# Editing a Minibinder Against Phosphomannomutase

An aspartate at the end of a β-strand offers a binder two kinds of contact: a charged side chain and a backbone available for hydrogen bonding. It belongs to our target, phosphomannomutase from *Larinioides sclopetarius*, of which the sequence below may be a single domain.

Target sequence: MSGKDLCLFDVDGTLTLSRQLINPEMKIFLLELNKKVAIGLVGGSDFDQIGEQMRDPNFVESYDYVFPQNGLVAYKDGKLIGKKVLI

Starting binder, 92 residues: ELFEIDDLIWQLVLSLRALFREGRRVTREFRYRDRLFRVTFTRREDASPEDAALIAVFRRREENGRVLYELIGVYAADGRPLVDVRIEEIPR

All structures and effects on binding come from computational prediction rather than measurement.

That aspartate, target Asp10, forms a salt bridge with Arg17 in the binder's first helix. Binder Ile9, Trp10 and Val13 gather around target Phe67, while the binder's third strand pairs with the backbone of target Leu6, Leu8 and Asp10. Each round edits the best binder so far, the incumbent, and is compared with it.

## Round 1: Arg60Ile

Binder Arg60, in strand 3, touches target Gly3 and Lys4 and makes a backbone hydrogen bond to target Asp5. At first pass, the prediction for Arg60Ile looks neutral, so the incumbent stays. Isoleucine pairs its backbone with target Lys4, and binder Arg59 gains a salt bridge to target Asp5, perhaps offsetting the lost contacts.

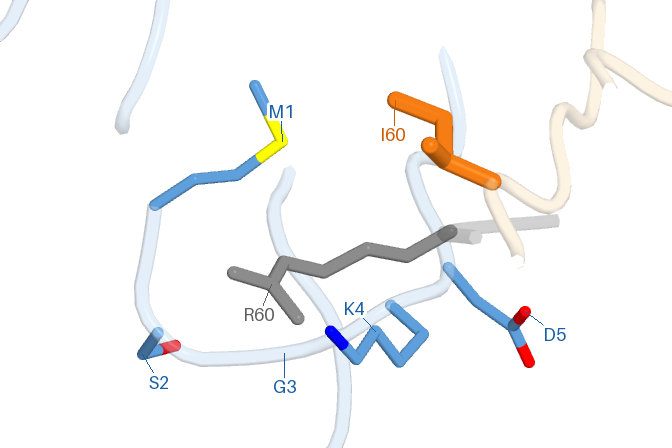
Arg60Ile, with the old side chain in gray, the new in orange, and target residues including Gly3, Lys4 and Asp5 in blue. These views use one predicted model apiece and draw its polar contacts as dashes; a bond that most other predictions lack is treated as absent in the text.

## Round 2: Tyr69Phe and Val83Ile

Binder Tyr69, in strand 4, rests against target Leu6, while binder Val83, in strand 5, has no steady contact. Predicted binding under these edits is preserved, and neither is kept. Phenylalanine touches target Leu6 and Asp5, suggesting that the hydroxyl is dispensable. The new isoleucine stays off the interface.

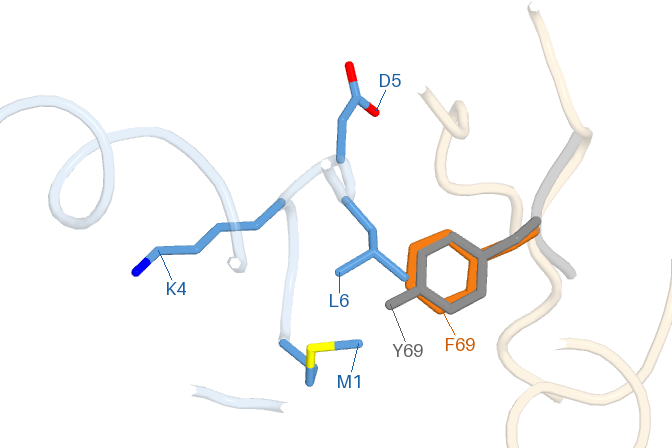
Tyr69Phe beside target Lys4, Asp5 and Leu6.

## Round 3: Glu1Thr and Leu2Val

Both residues lie in the binder's opening loop, without lasting target contacts. The variant shows essentially unchanged modelled binding and is set aside. Neither replacement engages the target, although binder Val57 now touches target Cys7.

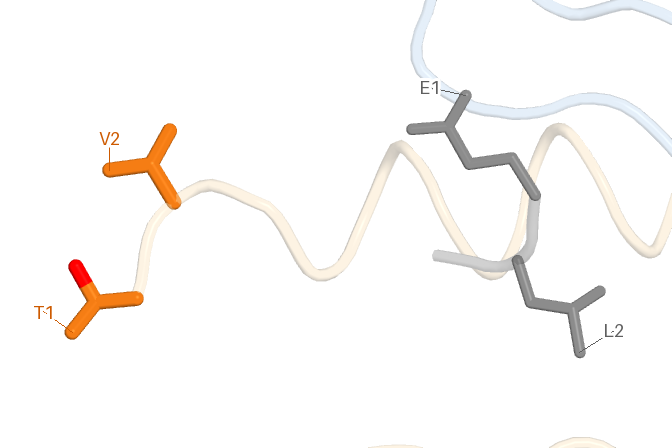
Glu1Thr and Leu2Val, with the old binder overlaid on the new pose and no target residue close enough to draw.

## Round 4: Arg17Asn

Besides its salt bridge, binder Arg17 contacts target Val42 and hydrogen-bonds to target Asn70. Computed binding with Arg17Asn holds, leaving the incumbent in place. The shorter, neutral asparagine gives up the salt bridge but bonds to the backbone of target Asn70, so a positive charge seems optional.

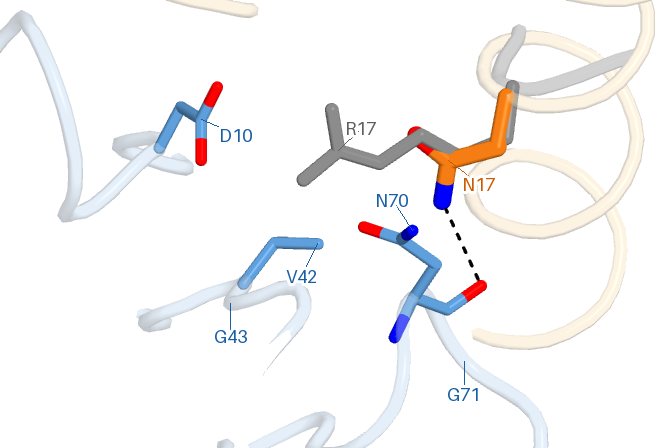
Arg17Asn near target Asp10, Val42 and Asn70.

## Round 5: Val13Tyr

Binder Val13, in helix 1, nestles against target Val42 and Phe67. Val13Tyr appears to impair predicted binding and is dropped. Tyrosine hydrogen-bonds to target Asn70 but loses target Phe67, and binder Arg17 loses its packing. This hydrophobic patch probably suits a compact side chain better than a long, polar-tipped ring.

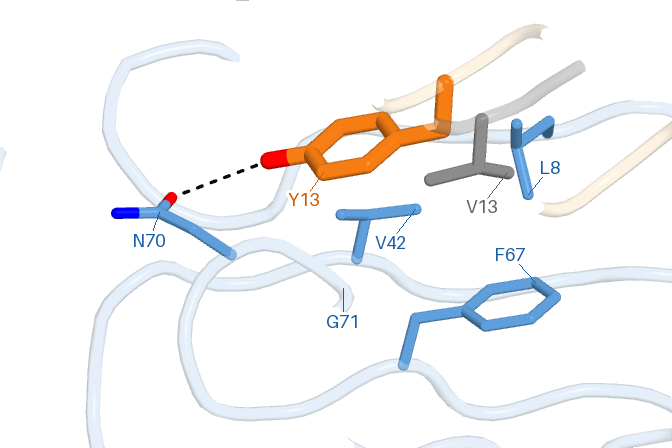
Val13Tyr among target Val42, Phe67 and Asn70.

## Round 6: Phe3Tyr and Tyr69Glu

Binder Phe3 is a loop residue with no steady target partner, and binder Tyr69 touches target Leu6. On a quick computed assessment, the pair seems neutral for binding, and the incumbent stands. Neither new side chain holds a target contact, and binder Arg60 loses target Gly3 and Asp5, at no evident net cost.

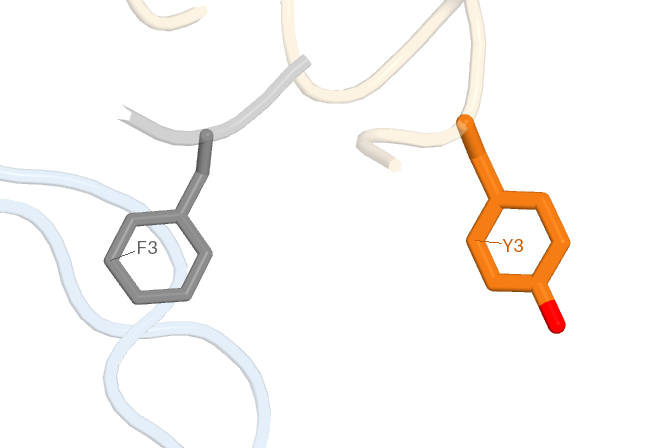
Phe3Tyr, with the old binder overlaid on the new pose and no target residue within drawing range.

## Round 7: Leu54Phe

Binder Leu54, in strand 3, meets target Asp10 through a backbone hydrogen bond. Predicted binding under Leu54Phe is greatly improved, and this variant becomes the incumbent.

Phenylalanine keeps the bond and also packs against target Asp10. Elsewhere, binder Asp6, Ala53 and Val57 gain contacts with target Tyr65, Asp10 and Cys7, respectively. The broad, flat ring plausibly covers this end of the paired strands better than leucine, helping the wider interface settle.

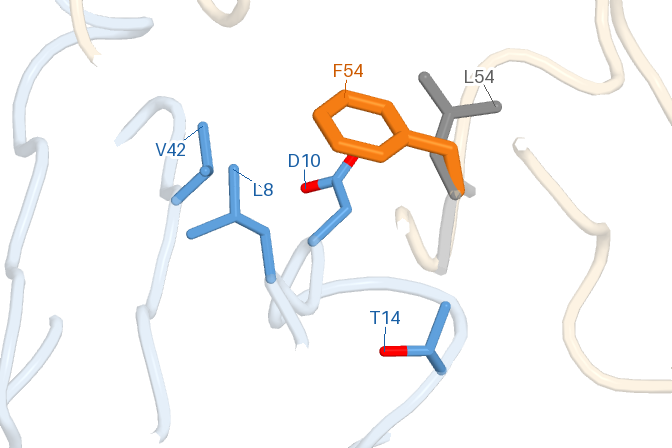
Leu54Phe with target Leu8, Asp10, Thr14 and Val42.

## Round 8: Phe58Tyr and Arg60Gln

In strand 3, binder Phe58 pairs with the backbone of target Leu6 and lies against target Leu6 and Leu8. Binder Arg60 meets the target's Gly3 to Asp5 loop. The variant shows far poorer predicted binding and is discarded.

Both replacements only graze the target, and their backbone hydrogen bonds disappear. A hydroxyl is costly to bury among leucines and might disturb strand pairing, but neither edit is tested alone.

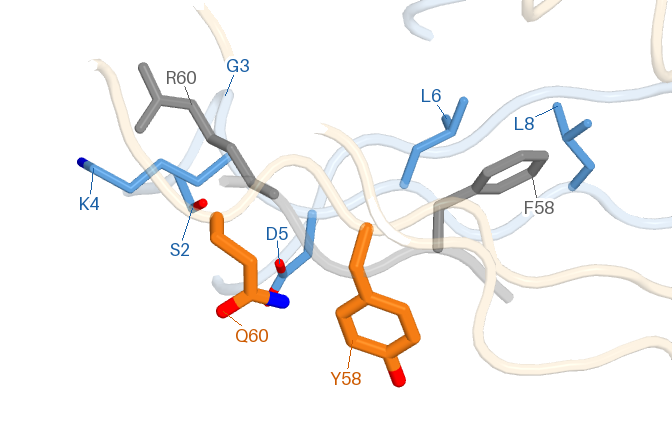
Phe58Tyr and Arg60Gln alongside target Lys4, Asp5, Leu6 and Leu8.

## Round 9: Leu12Phe and Arg59Ile

Binder Leu12, in helix 1, only brushes target Leu8, as binder Arg59, in strand 3, does target Asp5. Modelled binding with these edits holds, and neither is adopted. Phenylalanine finds no steady contact and isoleucine remains marginal, suggesting that both positions are peripheral.

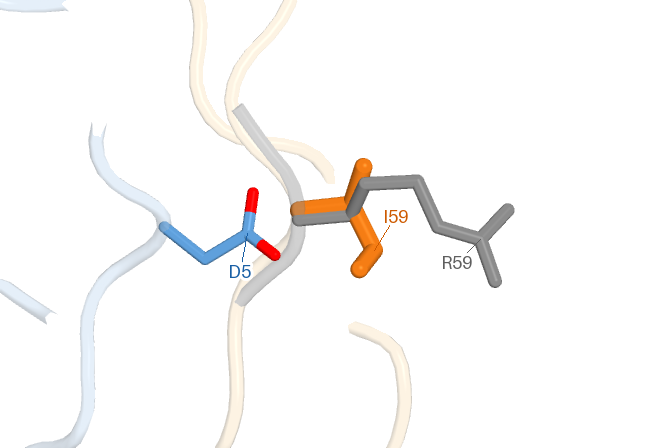
Arg59Ile next to target Asp5.

## Round 10: Ile55Leu

Binder Ile55, in strand 3, sits against target Phe9 and Thr14. Ile55Leu appears to impair computed binding severely, so isoleucine stays. Leucine keeps target Phe9 but trades Thr14 for Cys7, which binder Val57 no longer touches. The isomers differ in branching, and β-branched isoleucine probably suits both the strand and this surface better.

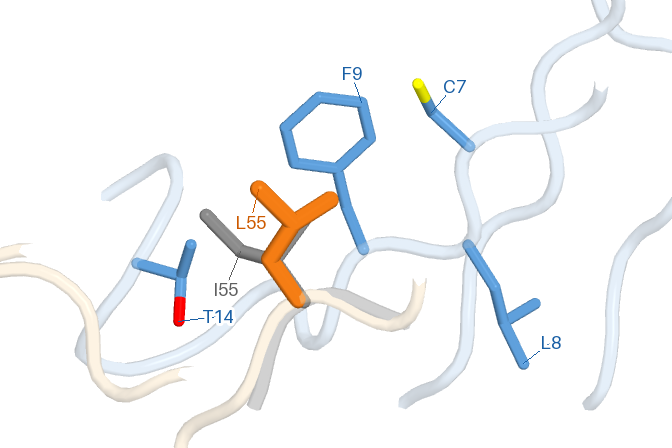
Ile55Leu among target Cys7, Phe9 and Thr14.

## Round 11: Ala56Gly

Binder Ala56, midway along the paired strand, both hydrogen-bonds to target Leu8 and packs against it. At first pass, Ala56Gly seems to hurt predicted binding, and it is rejected. The backbone bond survives, but the packing goes with the methyl group. Glycine's flexibility may also loosen the strand.

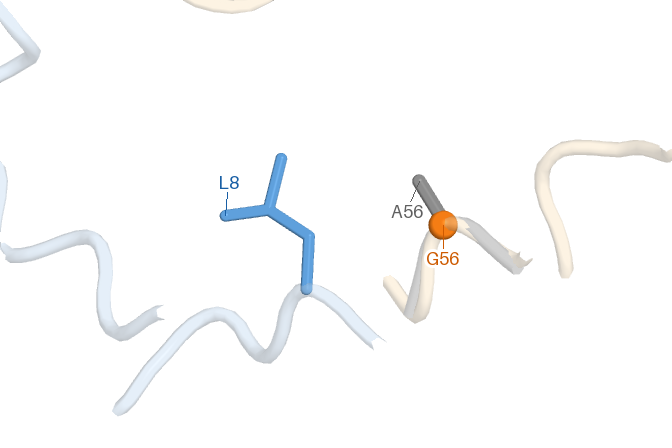
Ala56Gly opposite target Leu8.

## Round 12: Phe54Leu and Glu70Arg

Binder Phe54 lies against target Asp10, while binder Glu70, in strand 4, has no stable target contact. Expected binding under these edits is greatly impaired, and the incumbent remains. Leucine retains only the backbone bond, arginine finds no partner, and binder Asp6 loses target Tyr65. Since Round 7 isolates the opposite change at position 54, losing the ring is the likely cause.

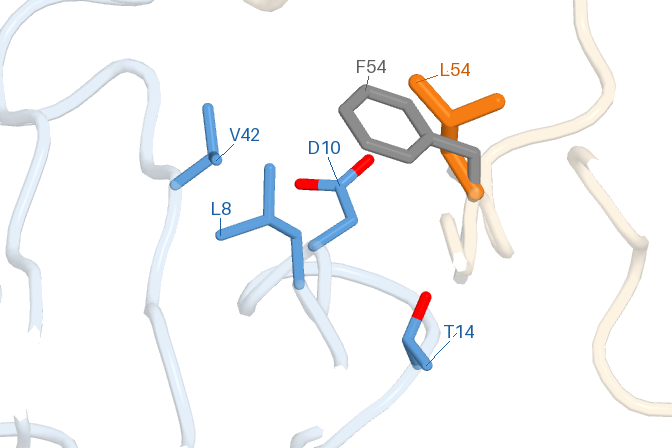
Phe54Leu with target Leu8, Asp10, Thr14 and Val42.

## Round 13: Glu1Gln and Glu4Asp

Neither of these glutamates in the binder's opening loop steadily touches the target. The variant shows better predicted binding and becomes the incumbent. One edit removes a negative charge and the other shortens an acidic side chain, yet neither creates a contact. The contacts do not explain the gain, and the credit cannot be divided.

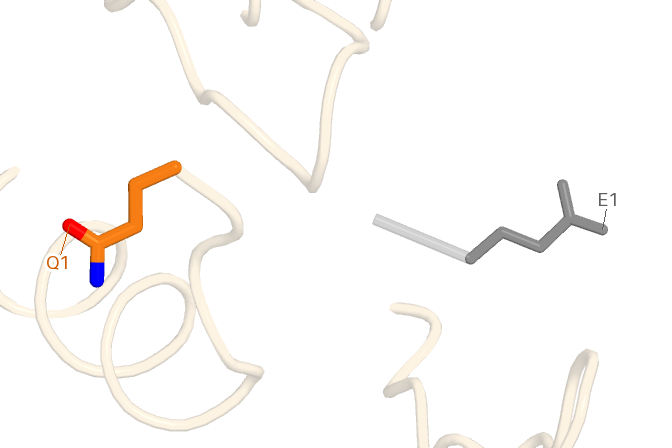
Glu1Gln, with the old binder overlaid on the new pose and no target residue near enough to show.

## Round 14: Arg60Pro

Binder Arg60 still touches target Gly3 and Lys4, with a backbone hydrogen bond to target Asp5. Computed binding with Arg60Pro worsens sharply, and arginine stays. Proline keeps the packing but loses the bond, and binder Ile9 loses target Leu8 and Tyr65. With a constrained backbone and no amide hydrogen, proline probably fits this strand poorly, whereas isoleucine can still pair.

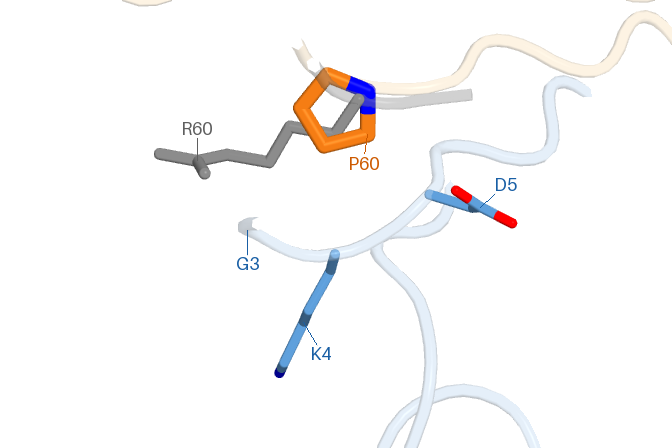
Arg60Pro beside target Gly3, Lys4 and Asp5.

## Round 15: Ser15Ala and Arg60Pro

Binder Ser15, in helix 1, has no regular target partner, while binder Arg60 meets the target's opening loop. The pair appears to impair modelled binding and is dropped. Alanine makes no steady contact, and proline again lacks the backbone bond. The loss is milder than with proline alone, perhaps because alanine favors helices or because binder Arg59 gains a salt bridge to target Asp5.

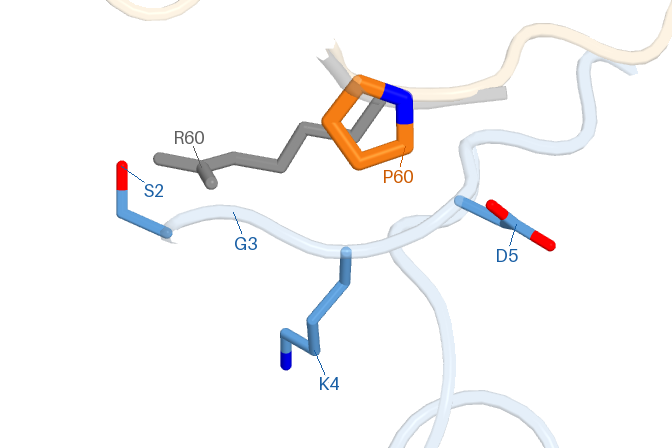
Arg60Pro near target Ser2, Gly3, Lys4 and Asp5.

## Round 16: Tyr69Glu

Binder Tyr69 reaches from strand 4 to target Leu6. On a quick computed assessment, Tyr69Glu seems to hurt binding, so tyrosine stays. Glutamate loses that hydrophobic contact, and binder Asp6 loses its hydrogen bond to target Tyr65 and its packing against target Tyr65 and Lys76.

Round 6 tolerates the same edit alongside Phe3Tyr, before those Asp6 contacts appear. The cost therefore seems to depend on the surrounding design.

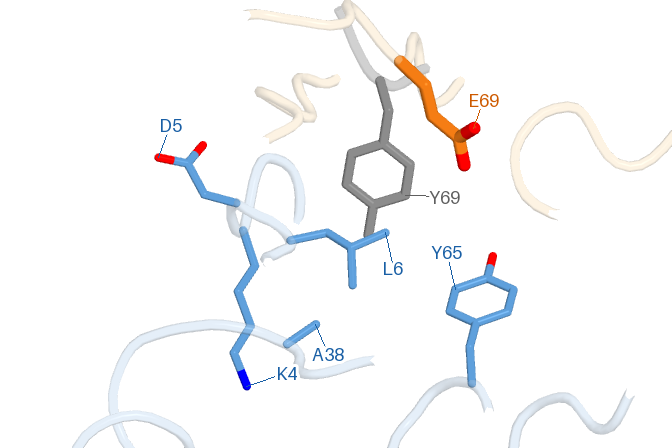
Tyr69Glu with target Asp5, Leu6 and Tyr65.

## What the target wants from a binder

The best design comes from Round 13 and carries Glu1Gln, Glu4Asp and Leu54Phe. It is predicted to bind far better than the start, with a confidently modelled interface.

Final sequence: QLFDIDDLIWQLVLSLRALFREGRRVTREFRYRDRLFRVTFTRREDASPEDAAFIAVFRRREENGRVLYELIGVYAADGRPLVDVRIEEIPR

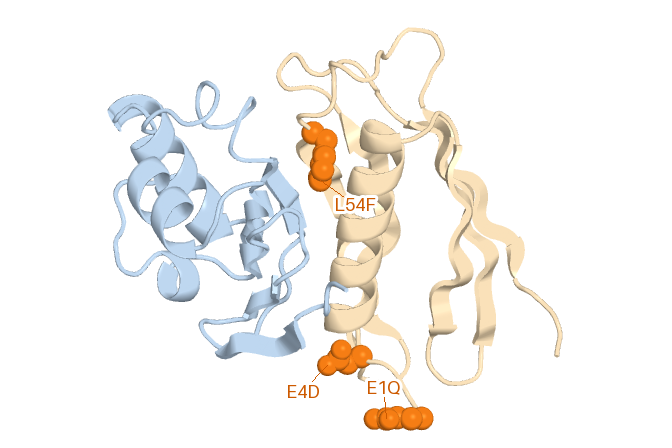
The final complex, with the target in pale blue, the binder in pale orange and side chains that differ from the start as orange spheres.

The predictions favor a binder strand that pairs with target Asp10, Leu8 and Leu6 through positions 54, 56 and 58. Along it, they prefer an aromatic ring at 54, β-branched isoleucine at 55 and alanine over glycine at 56. Phenylalanine is the safer choice at 58, and position 60 accepts arginine or isoleucine, both of which keep a backbone hydrogen bond.

On the binder's helix, Ile9 and Trp10 cover target Phe67, though neither is varied here, and Asp6 meets target Tyr65 and Lys76. The predictions favor compact, nonpolar valine at 13 and allow either arginine or asparagine to hydrogen-bond at 17. Elsewhere in the binder, they support an aromatic residue at 69 and the pair Gln1 and Asp4.

They disfavor tyrosine at 13, leucine at 54 or 55, glycine at 56, proline at 60, Phe58Tyr combined with Arg60Gln and, in the final design, glutamate at 69.